User: The target is a subtilisin inhibitor domain-containing protein from Saccharopolyspora: MAALLLTPAMANATATTSHLTLTIASKNRAEEPRTVQLRCEPTGGTHPKAAEACKTLLAAGGNFDQIGQSQTGAQCTMVLRPVIASAHGTWQGKPVHFDKEFGNSCQATSNLGTVFDF

The starting binder is a nanobody: QVQLQESGGGLVQAGGSLRLSCAASGSIDYIIRMGWYRQAPGKQRELVAAISYHGSTNYANSVKGRFTISRDNAANTVYLQMNSLKPEDTAVYYCNVLFLDRDGEARNYWGQGTQVTVSS

This is the structural model for those sequences.
């Protein structure tokens, strides 16, 4: 009796996904970029703080320009080591194409929260 | 698979000009940054100029005012216009492309290098 093993959930497995490749890379130095995969609803990927990152993005409706500035306990240094924070992929089935420059990685995290804290 | 095609190097007298180009092709979804780096014999590789996708530039202090980086996003090509060349500019010049491939992986990819020699 194989009929009890029907997997109706497979019909819905590919319906809508949120899957982003997030990158922090040096603007000037040719060093290896830091890259993570973030999945939301359900939470997953390689992002070390995936659950909090997903919460932040859900609150912003997947719009990186609407992410509020994170309040940290310390101010960023004035060291100029420019980085490019990038996000590419899909959010709830819609394409995402975001990148923005910051004076250093601390400033990227301060502005974009845990989404770019990796 | 990604390929970088570099051109424009050679021998030039001090005060002269050269233009380098580097065209990227292959499995590229998005180019985050392109740049030129150089390495003289016995020296470490150093930045010459970098340009982001949106056109923001940075230059080494030693080339500021003499070199201009530019890019053609439709052709995935970066250029380095080198004016007022000095013997100190003699080096192998490497193109580097930081890109997102079509599998979603971010990578730095290096050209093979082109020799620039500036005689006095």
């Amino acid at each position: 009796m194989a009929a009890l093993l029907l997997t109706p959930a497979m019909a819905n497995a590919t319906a809508t996904t949120s899957h982003l490749t997030l990158t922090i890379a040096s603007k000037n130095r040719a060093e290896e970029p830091r890259t993570v995969q973030l999945r939301c609803e359900p939470t997953g990927g390689t992002h070390p703080k995936a659950a909090e990152a997903c919460k932040t993005l859900l609150a912003a409706g997947g719009n990186f320009d609407q992410i509020g500035q994170s309040q940290t306990g310390a101010q960023c240094t004035m060291v100029l080591r420019p980085v490019i924070a990038s996000a590419h992929g899909t959010w709830q089935g819609k394409p995402v194409h975001f990148d923005k420059e910051f004076g250093n990685s601390c400033q990227a995290t301060s502005n974009l929260g845990t989404v770019f804290d990796f | 698979q990604v390929q970088l095609q570099e051109s424009g190097g050679g021998l030039v007298q001090a005060g002269g000009s050269l233009r380098l180009s580097c065209a990227a092709s292959g499995s590229i979804d998005y180019i985050i940054r392109m740049g030129w780096y150089r390495q003289a014999p016995g020296k470490q590789r150093e930045l010459v100029a970098a340009i982001s996708y949106h056109g923001s530039t940075n230059y080494a202090n030693s080339v500021k005012g003499r070199f201009t980086i530019s890019r053609d996003n439709a052709a995935n090509t970066v250029y380095l216009q080198m004016n007022s060349l000095k013997p100190e500019d003699t080096a192998v010049y490497y193109c580097n492309v930081l890109f997102l491939d079509r599998d979603g992986e971010a990578r730095n990819y290096w050209g093979q290098g082109t020799q620039v020699t500036v005689s006095s």

How does it sit?

Advisor: Its CDR1 lies against target His88, Asp99 and Ile84, CDR2 hydrogen-bonds to target Lys27, Asn28 and Glu101, and CDR3 reaches target Thr21, Pro33 and Gln37. Framework residues touch the target loop at Asn28 and Ala30. Numbering is sequential, not by an antibody scheme. All structures and binding changes here are computed, not measured.

User: Hypothetically, would D29F make binding worse or better?

Advisor: Better, by prediction. Binder Asp29 has no steady partner, whereas Phe29 rests against target His88 and His97, plausibly because their rings suit an aromatic neighbour. Although binder Leu100 loses target Thr21, this variant becomes the template for further mutations.

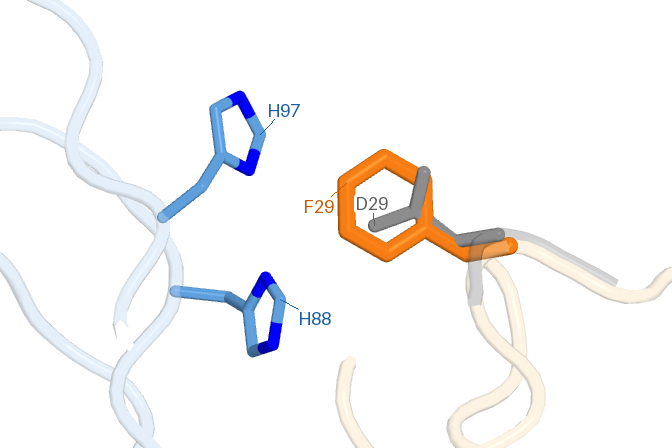
D29F beside target His88 and His97, with the old side chain gray, the new one orange and target residues blue. Only one of the repeated predictions is pictured each time, with dashes for its possible hydrogen bonds; the text goes by what most predictions agree on, which may be fewer bonds.

User: Do Y30V, H54N and S56N together make it a weaker binder?

Advisor: Not weaker; predicted stronger, in fact. Binder Val30 keeps target His88 but gives up Asp99. That carboxylate's residue now hydrogen-bonds with binder Ser52, Asn56 and the Asn54 backbone, while position 56 releases target Lys27 and Glu101. This polar cluster may explain the gain, though no mutation is isolated. All three join the template.

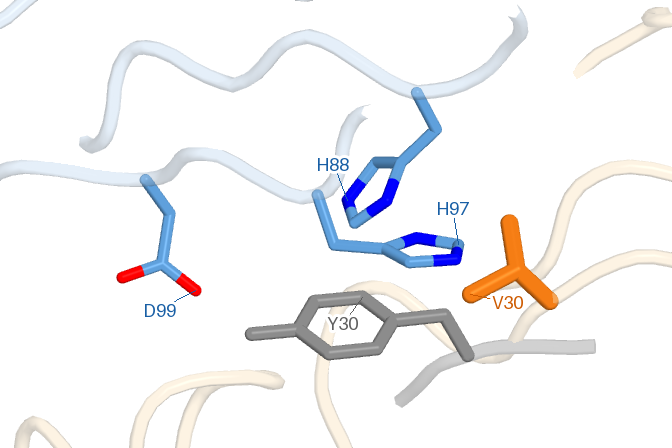
Y30V with target His88, His97 and Asp99.

User: Is the effect of N56D with N108S on affinity positive, negative, or null?

Advisor: Strongly negative, as modelled. Binder Asp56 loses the hydrogen bond to target Asp99, and the two negative charges probably repel. Binder position 108 only grazes the target before and after, but may share the blame. The template stays.

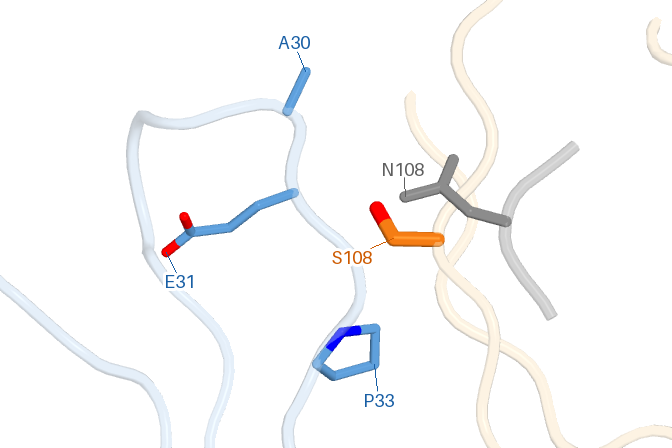
N108S with target Ala30, Glu31 and Pro33.

User: Classify binding after V30N and G104N as increased, decreased, or unchanged.

Advisor: Greatly decreased in the prediction, so neither is kept. Binder Asn30 only brushes target His88, where valine packed, and binder Phe29 loses that histidine as the pose shifts. Binder Asn104 retains the backbone bond to target Gln37. Lost nonpolar packing is one possible cause.

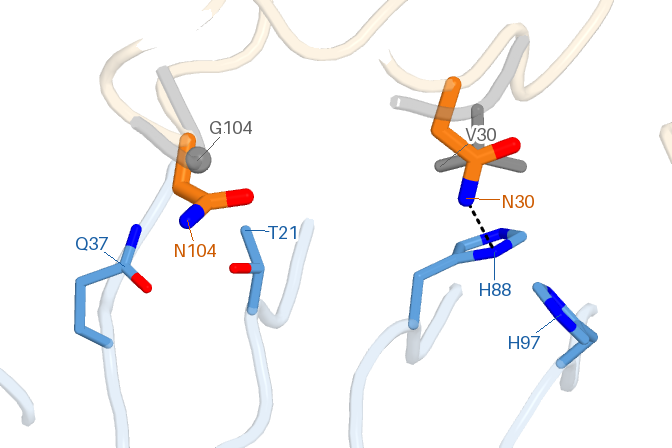
G104N and V30N with target Thr21, Gln37, His88 and His97.

User: Rate R33I plus F99L as positive, negative, or null for affinity.

Advisor: Positive, the predictions say. Binder position 33 trades a hydrogen bond to the target Ser26 backbone for hydrophobic contact with target Ile84. Binder position 99 has no steady contact either way, though it could act indirectly. Both mutations enter the template.

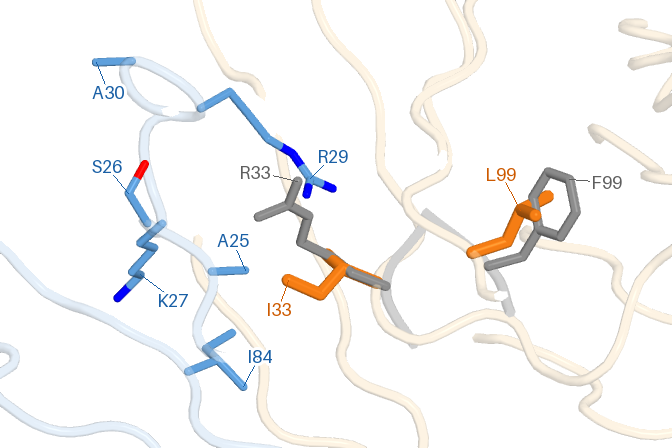
R33I and F99L with target residues including Ser26 and Ile84.

User: Would I32Y with A106F make binding worse or better?

Advisor: Far worse, by prediction, and the pair is dropped. In the template, binder Ile32 lies on target Thr23 and binder Ala106 on target Pro33. Two aromatic rings may not fit there, but the variant cannot be placed reliably enough to tell.

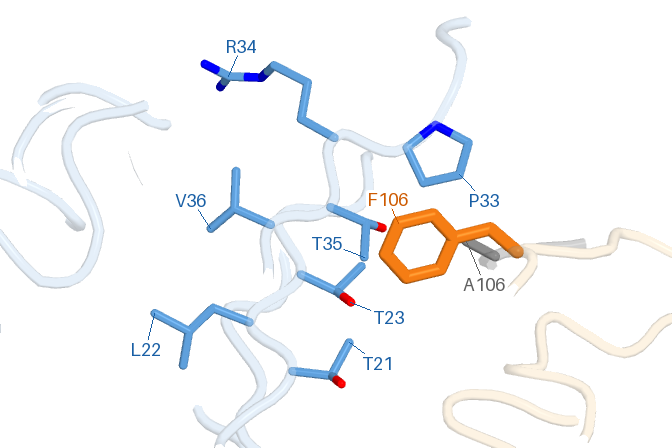
A106F, laid onto the template's pose, near target Thr21, Thr23, Pro33 and Thr35.

User: Might S52L make it a weaker binder?

Advisor: Yes, a much weaker one is predicted. Binder Ser52 hydrogen-bonds to target Asp99; leucine cannot, and meets target Ile84 instead. The pose shifts, and binder Tyr53 and Asn54 each lose a hydrogen bond, suggesting that the extra bulk displaces CDR2. Serine stays.

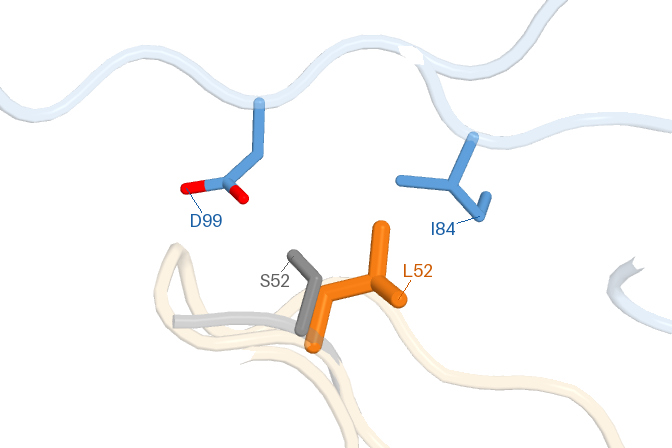
S52L with target Ile84 and Asp99.

User: Is the effect of V30Y positive, negative, or null?

Advisor: Strongly negative for computed affinity. The restored tyrosine touches target His97 as well as His88, but binder Tyr53 loses that His88 contact, and binder Tyr53 and Asn54 lose their backbone bonds to target Asp99. The larger ring seems to crowd CDR2, and the template keeps valine.

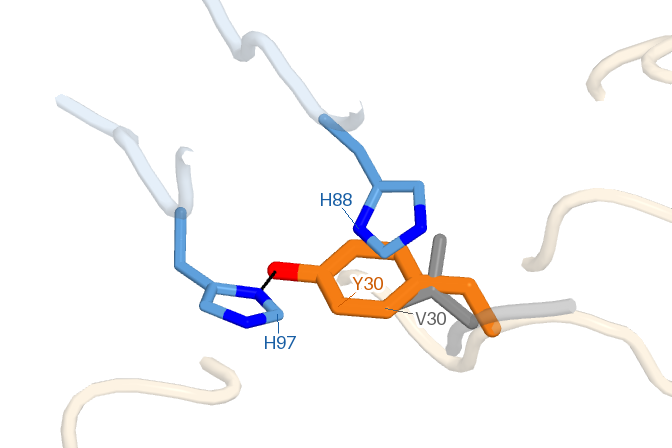
V30Y with target His88 and His97.

User: Classify binding with I32S, I33A and S52P: increased, decreased, or unchanged?

Advisor: Sharply decreased, as modelled, with no dependable pose. Shortening binder Ile32 and Ile33 presumably sacrifices packing against target Thr23 and Ile84, and proline lacks the hydroxyl that bonds to target Asp99. None is carried forward.

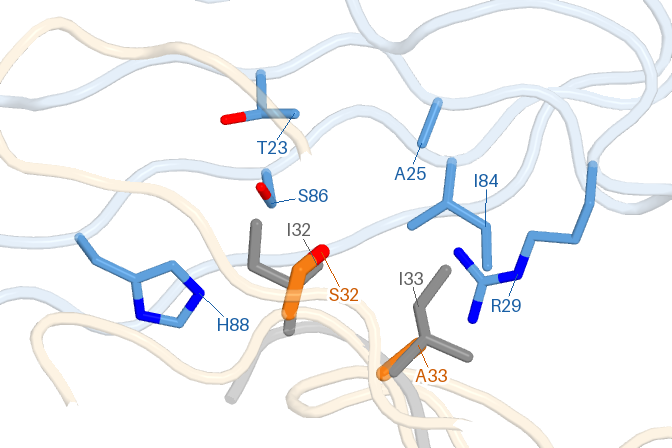
I32S and I33A, laid onto the template's pose, near target Thr23, Ala25, Ile84 and Ser86.

User: How would you rate N56K with L100A for affinity?

Advisor: Positive, by prediction. Binder Lys56 replaces a hydrogen bond to target Asp99 with a salt bridge. Binder Ala100 scarcely reaches target Thr21, where leucine packed, but the backbones of binder Asp101 and Arg102 now bond to target Thr21 and Gln37. Charge pairing, a closer CDR3, or both could be responsible. This becomes the template.

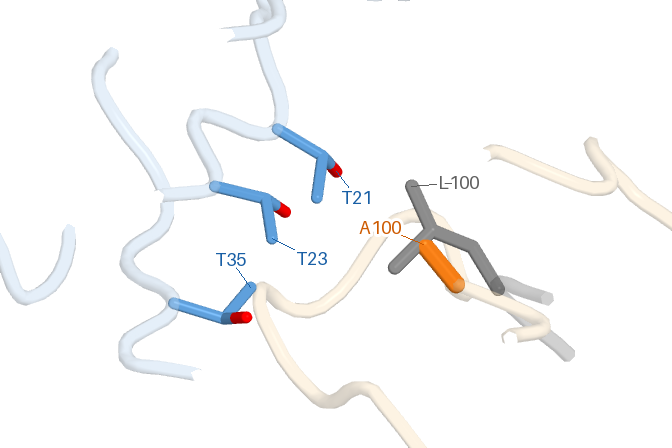
L100A with target Thr21, Thr23 and Thr35.

User: Hypothetically, would A100D bind worse or better?

Advisor: Far worse, as computed. Binder Asp100 packs against and hydrogen-bonds to target Thr21, which alanine only skims, yet the CDR3 backbone bonds to target Thr21 and Gln37 vanish. Those may be worth more than the new side-chain contact. Alanine stays.

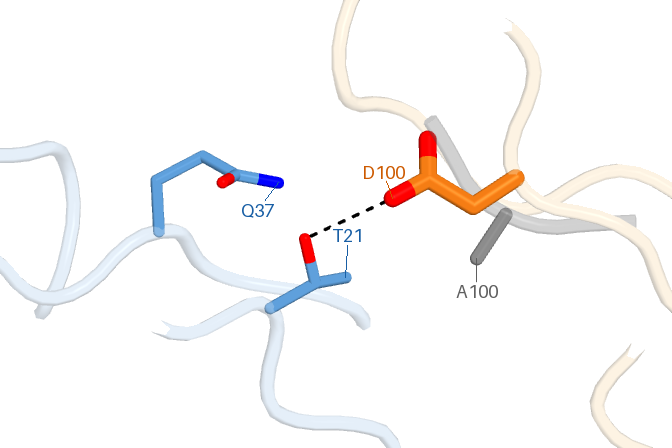
A100D with target Thr21 and Gln37.

User: Could you tell me whether F29I weakens binding?

Advisor: Yes, predicted binding is much weaker. Binder Phe29 covers target His88 and Gly89, while isoleucine finds no lasting contact, and backbone bonds from CDR2 and CDR3 are lost despite gains elsewhere. Hydrophobicity alone seems insufficient without the ring's reach and flat face. Phenylalanine stays.

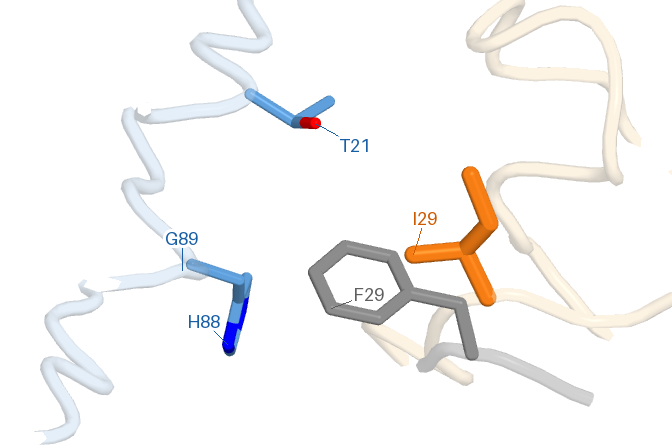
F29I with target Thr21, His88 and Gly89.

User: Is the combined effect of S52N, Y53R and G104V positive, negative, or null?

Advisor: Heavily negative for expected affinity, so the template stands. Binder Ser52 and Tyr53 normally bond to target Asp99, the tyrosine also lies against target His88 and His97, and binder Gly104 skims the target around Gln37. The variant has no trustworthy pose, so contacts cannot show which change matters.

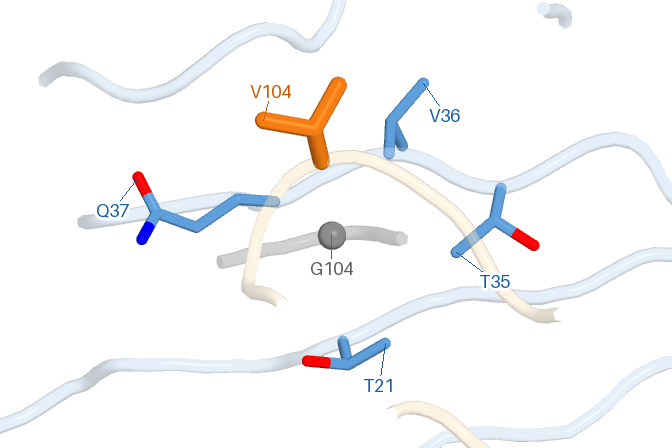
G104V, laid onto the template's pose, near target Thr21, Thr35, Val36 and Gln37.

User: Classify the effect of L98F with A106F on binding.

Advisor: Greatly decreased in the prediction, and both are discarded. Binder Leu98 and Ala106 sit on target Pro33 and Thr35 in the template, whereas the variant has no convincing placement. Crowding is plausible, as with the earlier pair containing A106F, but neither pair isolates that mutation.

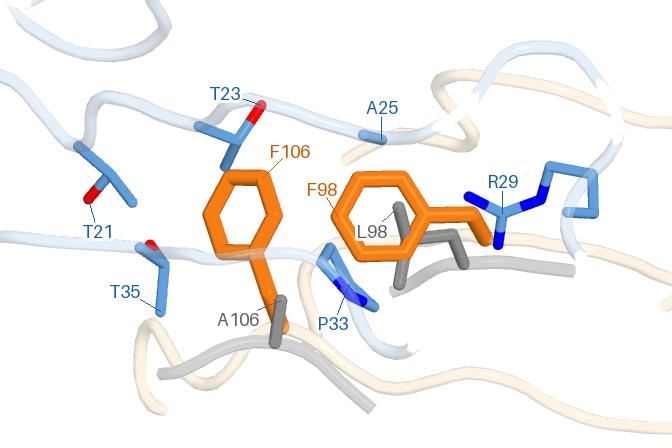
L98F and A106F with target residues including Pro33 and Thr35.

User: Rate F29Y plus Y53A as positive, negative, or null.

Advisor: Very negative for modelled affinity, with the pose left uncertain. Alanine removes the binder ring lying against target His88 and His97, while tyrosine adds a hydroxyl to the ring beside target His88 and Gly89. Either could hurt, and neither is kept.

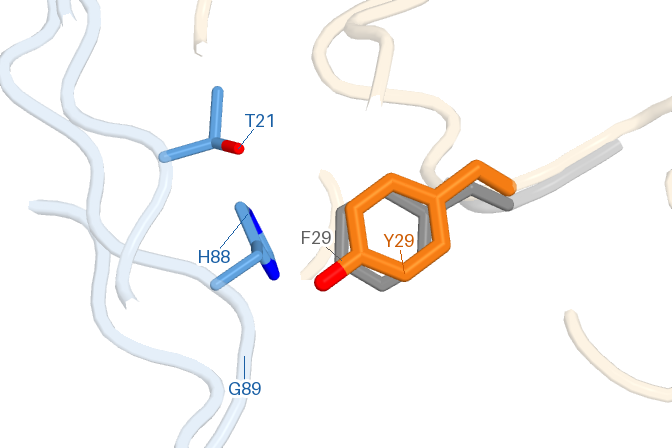
F29Y, laid onto the template's pose, near target Thr21, His88 and Gly89.

User: Would S52M with G104S make binding worse or better?

Advisor: Much worse, by prediction. Like leucine, binder Met52 swaps the bond to target Asp99 for contact with target Ile84, and neighbouring CDR2 hydrogen bonds break. Binder Ser104, like glycine, makes only glancing contact. The resemblance points to position 52 without proving it. The template is unchanged.

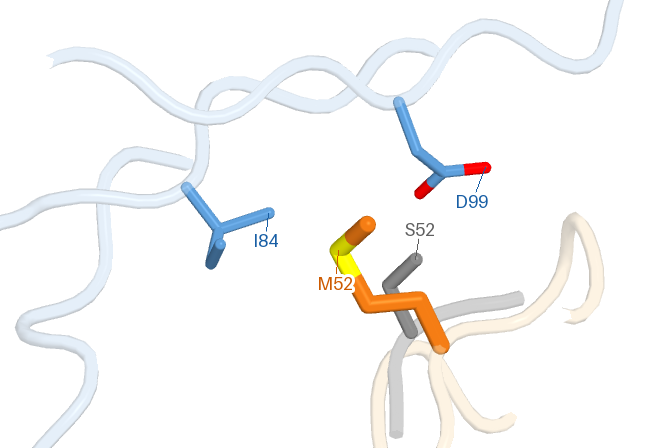
S52M with target Ile84 and Asp99.

User: Does S52K make it a weaker binder?

Advisor: Yes, far weaker as computed, and no reliable pose emerges. Lysine might seem a natural partner for target Asp99, but it is probably too long for the space where binder Ser52 makes its hydrogen bond. Serine stays.

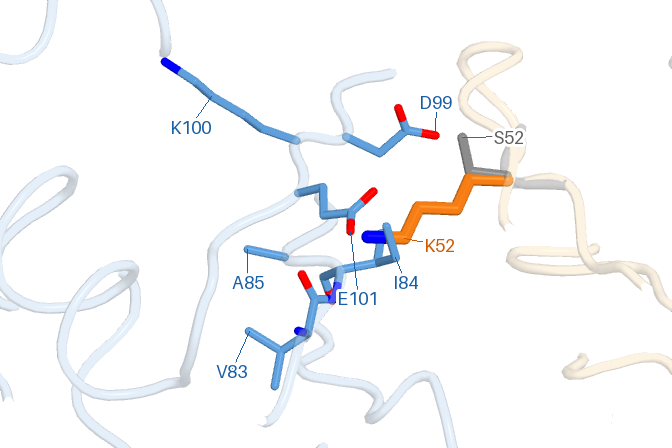
S52K, laid onto the template's pose, near target Ile84, Asp99 and Glu101.

User: Which design is best overall?

Advisor: The template carrying D29F, Y30V, R33I, H54N, S56K, F99L and L100A, which is predicted to bind far better than the start and has a confidently modelled interface: QVQLQESGGGLVQAGGSLRLSCAASGSIFVIIIMGWYRQAPGKQRELVAAISYNGKTNYANSVKGRFTISRDNAANTVYLQMNSLKPEDTAVYYCNVLLADRDGEARNYWGQGTQVTVSS

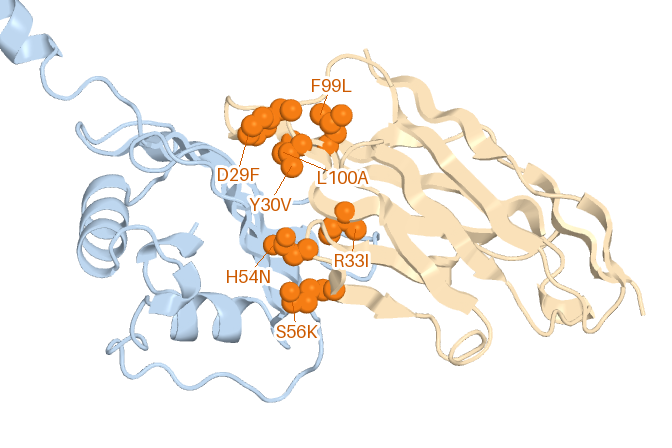
The whole final complex, with the target pale blue, the binder pale orange and side chains that differ from the start as orange spheres.

User: What does this target want from a binder?

Advisor: The predictions favor aromatic and compact nonpolar side chains around target His88, supplied by binder Phe29, Tyr53 and Val30, with binder Ile32 and Ile33 against target Thr23 and Ile84. Around target Asp99 they favor a polar cluster on the binder: a small hydroxyl at Ser52, backbone bonds from Tyr53 and Asn54, and a positive charge at Lys56. In CDR3, a small Ala100 accompanies backbone bonds to target Thr21 and Gln37, while binder Leu98 and Ala106 cover target Pro33 and Thr35.

On the binder, they disfavor long side chains at 52, isoleucine at 29, tyrosine at 30 and aspartate at 100. Aspartate at 56 and added rings at 32, 98 or 106 also look unfavorable, though only combined mutations speak to these. Throughout, a new side-chain contact seems a poor trade when it costs neighbouring backbone hydrogen bonds.